The starting design is a 121-residue nanobody (VHH) modelled against a TetR family transcriptional regulator from Bacillota.

Target sequence: MKKGEKNTSNVFARECMVSALMLLLEEKPLSSVSVTELTKKAGVSRMTYYRNYRSKDEIFITYLDDIVDSYRKDVASWEDKGNYNSYNNMLHCFQYFYKHKEFIKCLLRSGMGNLLLQALTDYVLETYWEDREDTAFYYTLHAFAGSLFNLYIAWILRSTADPAESMASVICKIYGNGDTGTEKTGVKEKAPIISD

Starting design: QWQLVESGGGLVQAGGSLRLSCTASGFALSIFPMGWYRQTAGNEREWVAWISFLGITIYADSVKGRFTISRDNAKNTVYLQMNSLKPEDTAVYYCAALVMKGDTDLRPHYWGQGTPVTVSS

Modelled complex:
Amino acid sequence: MKKGEKNTSNVFARECMVSALMLLLEEKPLSSVSVTELTKKAGVSRMTYYRNYRSKDEIFITYLDDIVDSYRKDVASWEDKGNYNSYNNMLHCFQYFYKHKEFIKCLLRSGMGNLLLQALTDYVLETYWEDREDTAFYYTLHAFAGSLFNLYIAWILRSTADPAESMASVICKIYGNGDTGTEKTGVKEKAPIISD
Amino acid sequence: QWQLVESGGGLVQAGGSLRLSCTASGFALSIFPMGWYRQTAGNEREWVAWISFLGITIYADSVKGRFTISRDNAKNTVYLQMNSLKPEDTAVYYCAALVMKGDTDLRPHYWGQGTPVTVSS
């Protein structure tokens, strides 16, 4: 690696630790993976590991964050005027996460599917819950994120045999409407009144 | 059985272009940083380009601006687009799945079989 590319060097070091952890988890549970064998398999020093992570599961947490950040940058070039439930947004989401299906399979097989659910939920809330007093919409977005999560699981269990277009159509039939939600966000409605 | 198979090599005139492909079987390319290397007769393999999981790329100085590495994880394939080819680019080209070697370098973990490229003057 070239001397003047230290930030790039750290990207590859982190990715090699993701790779090493995924391979080791095929053979043993996370609790049985030592930092020494992880760093040896990744080809990094123990200092590099501790500089980046406090625990082994942070390797996957940080990589999910990187995937989400990369996704945000990818969609930032769009002038998509749809809502959270637009067909094009959902198609792009399914196509994007298809590229990461081996990592997602590893999370699920390792019992870490909750990380994916949390990442999807956080993304959906941060992106679409603009009126923070709209409590009904908050729960709608949670249900939406849960539905996305469960559809990804089902899709993976069927070996992604159905095209991403079909998956996008399914979720948009459940949550979509003929008015892509633009009037709902443009009305500036106050938080719903829900009694305890 | 894990394999990497390169294709797309051949004979091309100086100034021409070739696109190399490297397809993995038996494992998912998406779980490795990837690279291209090349070897001339009687010499050790030399680094050409590296690509991260998320598409960050680094090139050897001799190929910067002329070569582009890319990956398509859905097709389990990594590419090397080679433009403005020179006779000194003549070599056998290998793709590799990479691991770190210390904190500053990458090393091949799995090698492809190689595809020859000849650039005539």

All structures and binding outcomes here are computed predictions, not measurements. Numbering is sequential along each chain and follows no antibody scheme.

The nanobody sits on a largely helical surface. Its P33, W50, S52, I58, M100 and L106 gather around target F12, while binder F53 lies against target E15, V18 and Y63. CDR1 reaches target S19, M22 and E102, and CDR3 hydrogen-bonds to target A42, G43, S45 and T48. Each variant is made from the current lead, initially this design, and compared with it.

## P33H

P33 in CDR1 rests against target F12 and C16. Benchmarked against the current lead, P33H ranks far lower for predicted binding. The variant cannot be placed reliably; histidine may be too bulky and polar to replace the compact proline ring.

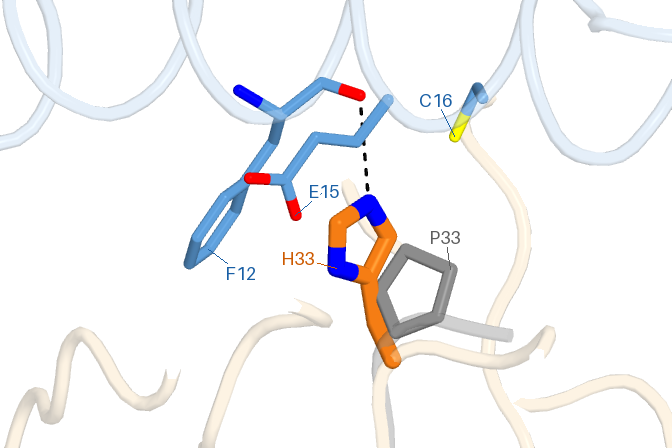
P33H is shown near target F12, E15 and C16, with the old side chain gray, the new one orange and target residues blue. The close-ups each come from a single predicted structure, whose polar contacts are dashed; a bond that most other predictions lack is treated as absent in the text.

## M100L

M100 in CDR3 contacts target F12, A13, C16, G43 and V44, and shares a backbone hydrogen bond with A42. With leucine, predicted binding deteriorates sharply. No dependable pose emerges, but a branched side chain may fit poorly where flexible methionine lies.

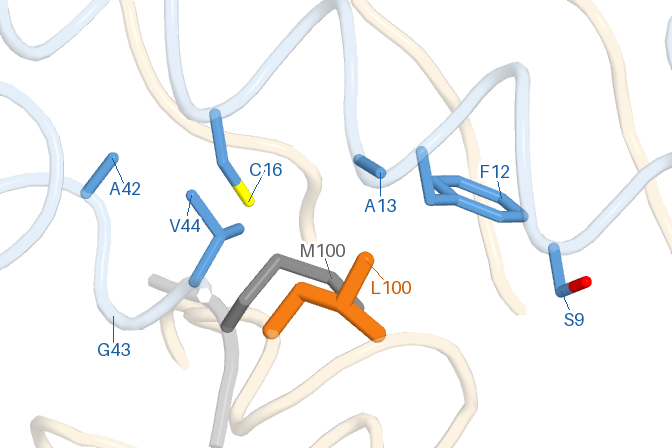
M100L is shown among target F12, A13, C16 and A42 to V44.

## A28R

A28 in CDR1 touches target E102. If arginine is introduced, the prediction is impaired binding. The binding geometry is uncertain; arginine's bulk may outweigh any attraction to the glutamate.

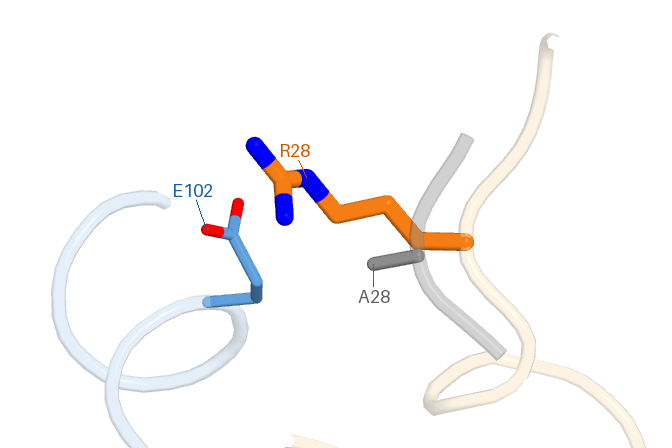
A28R is shown beside target E102.

## W50I

W50 in CDR2 lies against target F12. The W50I variant is predicted to bind less well. Its contacts cannot be assigned confidently, though isoleucine plausibly covers the phenylalanine less effectively than a broad aromatic ring.

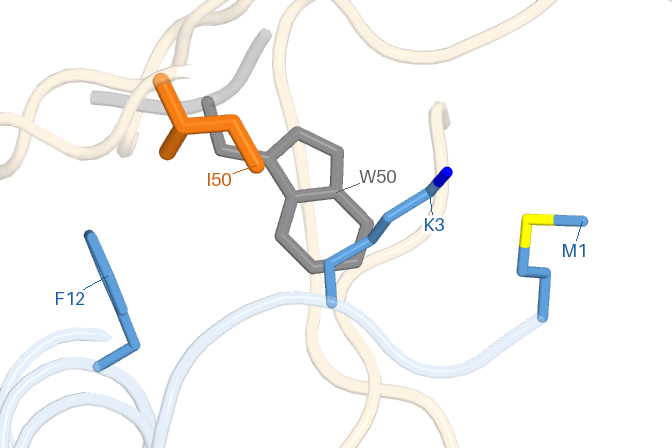
W50I is shown with target M1, K3 and F12.

## G102T

G102 in CDR3 forms a backbone-to-backbone hydrogen bond with target G43. For G102T, the computed call is much weaker binding. The complex has no reliable arrangement, perhaps because the loop needs glycine's small size or backbone freedom.

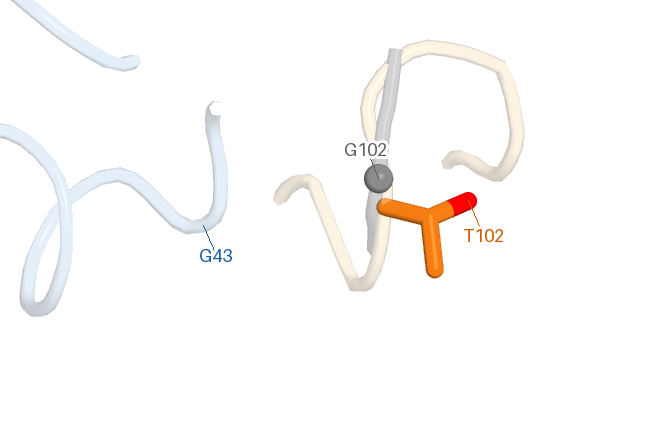
G102T is shown beside target G43.

## T104D

T104 in CDR3 only grazes target S9. Should aspartate replace it, recognition is predicted to improve, and T104D is carried forward. D104 also just grazes S9. Elsewhere, binder L54 and N73 gain contact with target I67 and K99, respectively, while binder M100 loses its hydrogen bond to A42. The local contacts do not explain the gain.

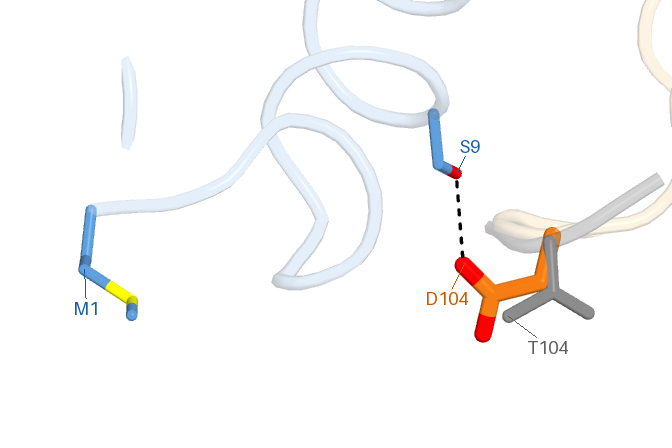
T104D is shown with target M1 and S9.

## F53L

F53 in CDR2 contacts target E15, V18 and Y63, and its backbone hydrogen-bonds to E15. Against the current lead, F53L ranks far higher for predicted binding and is adopted. Leucine keeps these interactions. Binder L54 adds a backbone hydrogen bond to E15, and binder F32 and P33 pick up contacts with target L23 and C16, respectively. A nonpolar residue without the rigid ring may let the neighbouring loops settle closer.

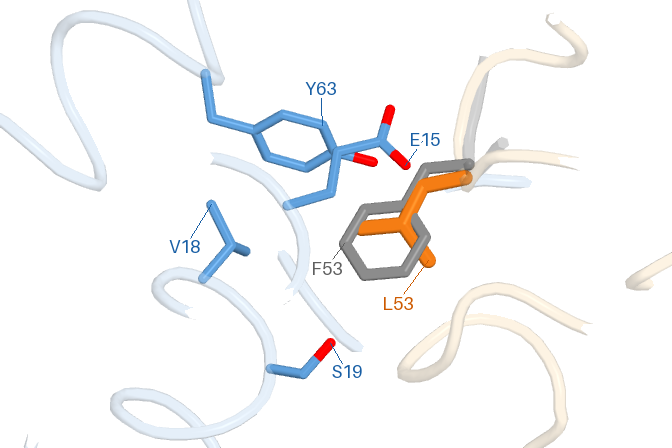
F53L is shown among target E15, V18, S19 and Y63.

## L53M

Binder L53 meets the same target residues, E15, V18 and Y63. With methionine, predicted binding improves, making this variant the current lead. M53 retains the E15 and Y63 interactions but loses V18. The contacts offer no clear explanation, although an unbranched chain may fit with less strain.

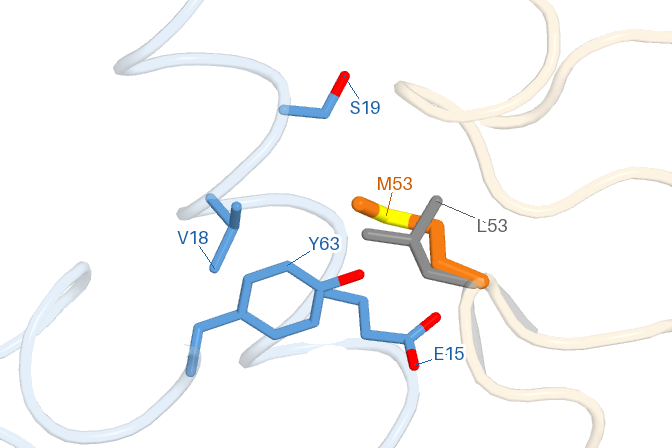
L53M is shown among target E15, V18, S19 and Y63.

## G102R

Binder G102 still pairs with the backbone of target G43. If arginine is introduced, weaker binding is expected. R102 loses the hydrogen bond and only brushes G43. Together with G102T, this suggests that a side chain here hinders the close approach of the backbones.

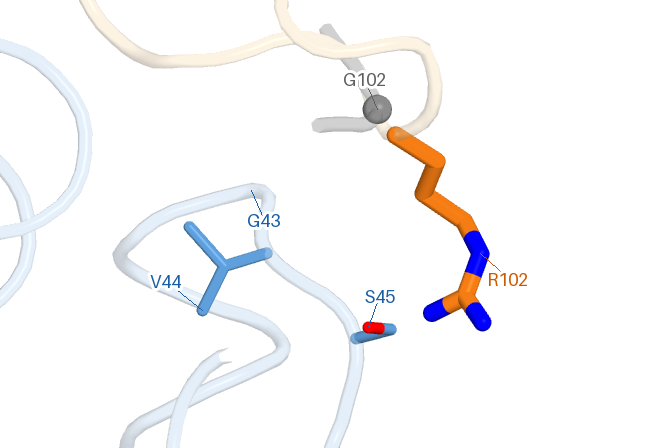
G102R is shown with target G43, V44 and S45.

## K101M

K101 in CDR3 makes marginal contact with target G43. The K101M variant is predicted to bind about equally well and is not retained. Methionine is just as peripheral, suggesting that the lysine's charge contributes little.

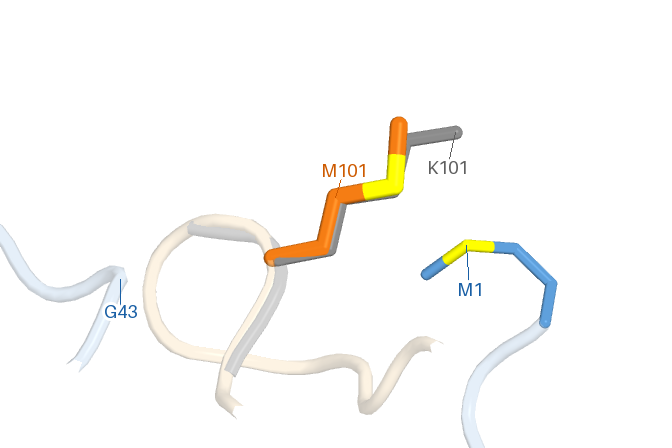
K101M is shown with target M1 and G43.

## Y59H

Y59 in CDR2 has no persistent contact with the target. For Y59H, the computed call is essentially no difference, so tyrosine stays. Histidine likewise remains off the interface, which probably explains the tolerance.

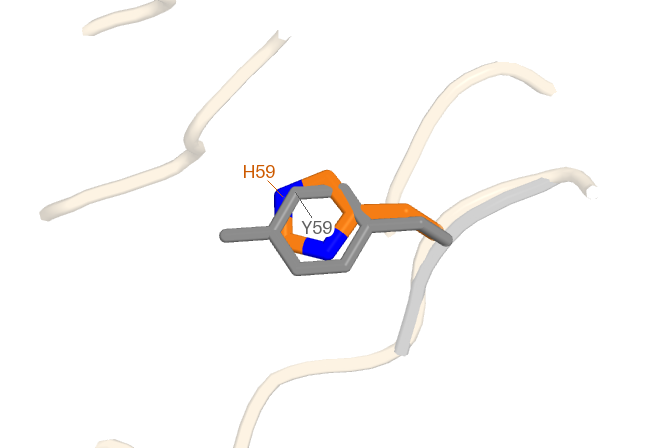
Y59H is shown with no target residue close enough to draw.

## D104S

Binder D104 sits at the fringe of target S9. Should serine replace it, recognition is predicted to continue largely unaltered, and aspartate stays. S104 skims target K3 and S9, while binder L54 and I58 gain contact with target I67 and K3, respectively. Negative charge therefore seems unlikely to explain the benefit of T104D.

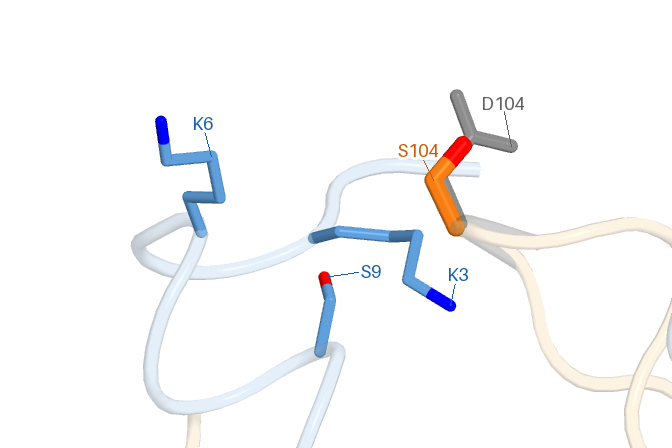
D104S is shown with target K3, K6 and S9.

## S52G

S52 in CDR2 touches target F12. S52G ranks about level with the current lead for predicted binding and is set aside. Glycine makes only faint contact with F12 and E15. Binder I56 now reaches target T8 and F12, and binder M53 reaches V18, possibly compensating.

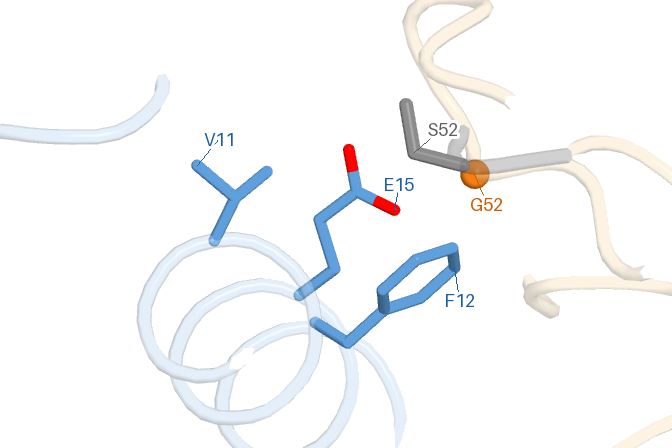
S52G is shown with target V11, F12 and E15.

## M53R

Binder M53 lies against target E15 and Y63, with a backbone hydrogen bond to E15. With arginine, predicted binding deteriorates severely. No trustworthy pose results. Despite the nearby glutamate, a long, charged side chain is probably costly to bury beside target V18 and Y63.

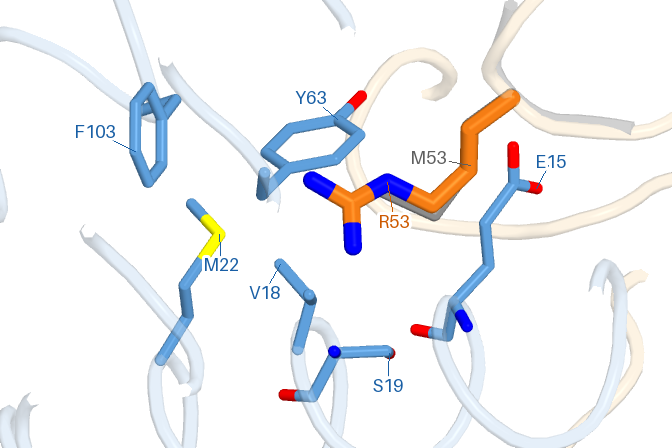
M53R is laid onto the earlier design's pose, among target E15, V18, M22, Y63 and F103.

## S52T

Binder S52 adjoins target F12. If threonine is introduced, the prediction is no appreciable change, and serine is kept. T52 contacts target V11, F12 and E15, and binder D104 reaches target M1. This broader contact apparently adds little.

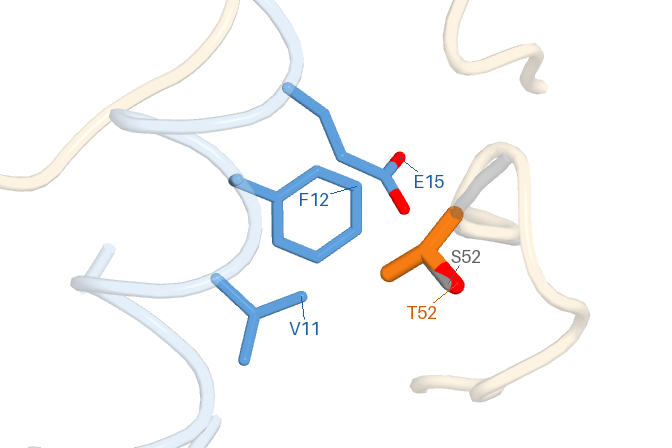
S52T is shown with target V11, F12 and E15.

## D105E

D105 in CDR3 lightly brushes target M1. The D105E variant is expected to bind about as well and is not adopted. Glutamate makes no lasting contact, consistent with a peripheral position.

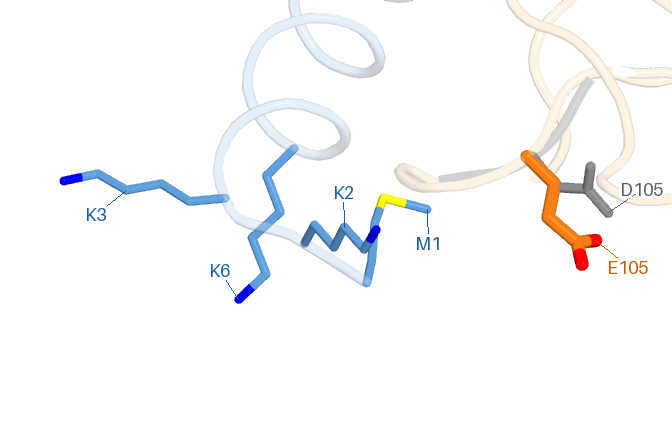
D105E is shown with target M1, K2, K3 and K6.

## A28S

Binder A28 rests on target E102. For A28S, the computed call is comparable binding, so alanine stays. Serine preserves the contact, and the contrast with arginine suggests that small size suits this position.

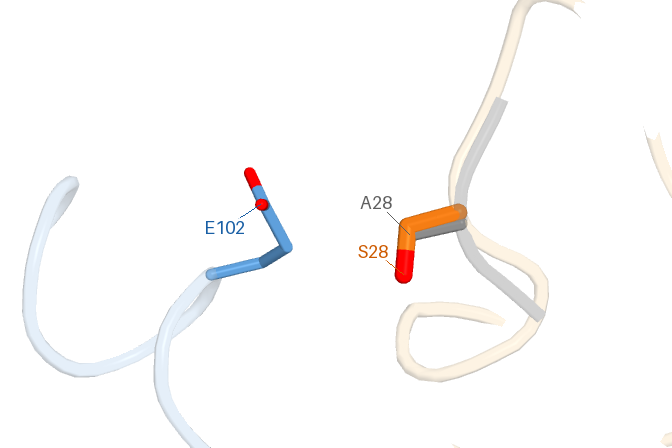
A28S is shown beside target E102.

## M100W

In the current lead, M100 contacts target F12, A13, C16, G43 and V44, and again has its backbone hydrogen bond with A42. Should tryptophan replace it, recognition is predicted to deteriorate greatly. W100 keeps most of these interactions, trading G43 for target S9, while binder P33 loses target C16. The large ring may crowd the site; since leucine also fares poorly, shape appears to matter more than hydrophobicity alone.

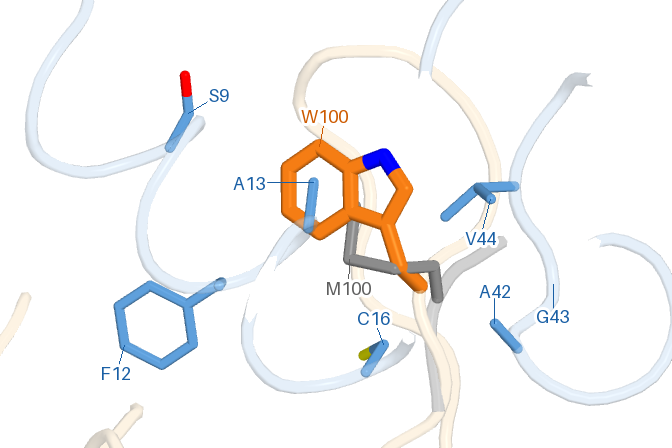
M100W is shown among target S9, F12, A13, C16 and A42 to V44.

## Final design and target preferences

The best design is the L53M variant, which differs from the start by F53M and T104D. It ranks far above the starting design for predicted binding, and its interface is modelled with confidence.

Final sequence: QWQLVESGGGLVQAGGSLRLSCTASGFALSIFPMGWYRQTAGNEREWVAWISMLGITIYADSVKGRFTISRDNAKNTVYLQMNSLKPEDTAVYYCAALVMKGDDDLRPHYWGQGTPVTVSS

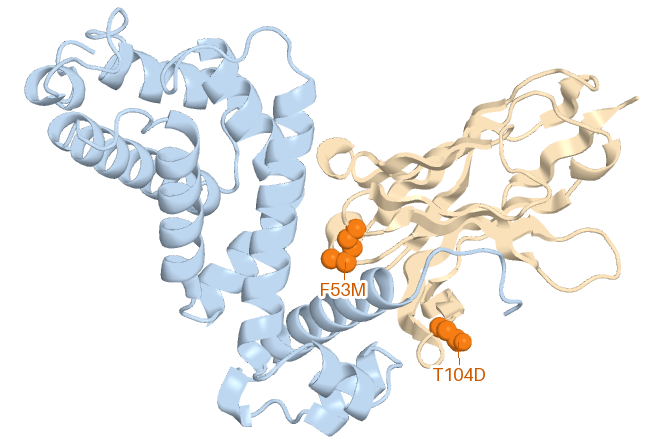
The final complex is shown with the target pale blue, the binder pale orange and the side chains changed by F53M and T104D as orange spheres.

The predictions favor a binder that encloses target F12 in a closely fitted, mostly nonpolar surface, with proline at binder position 33, a broad aromatic at 50 and flexible methionine at 100. At binder position 53, facing target E15 and Y63, they prefer methionine, then leucine, over phenylalanine. Glycine at 102 suits the backbone pairing with target G43, and a small residue suits 28. Hydrogen bonds from binder I31, L54, N73 and D103 also support the modelled interface, although these positions are not varied.

Aspartate or serine serves at 104, and positions 52, 59, 101 and 105 tolerate the mutations tried without predicted gain. The predictions disfavor histidine at 33, isoleucine at 50, branching or bulk at 100, replacing glycine at 102, and arginine at 28 or 53, even with a target glutamate close by.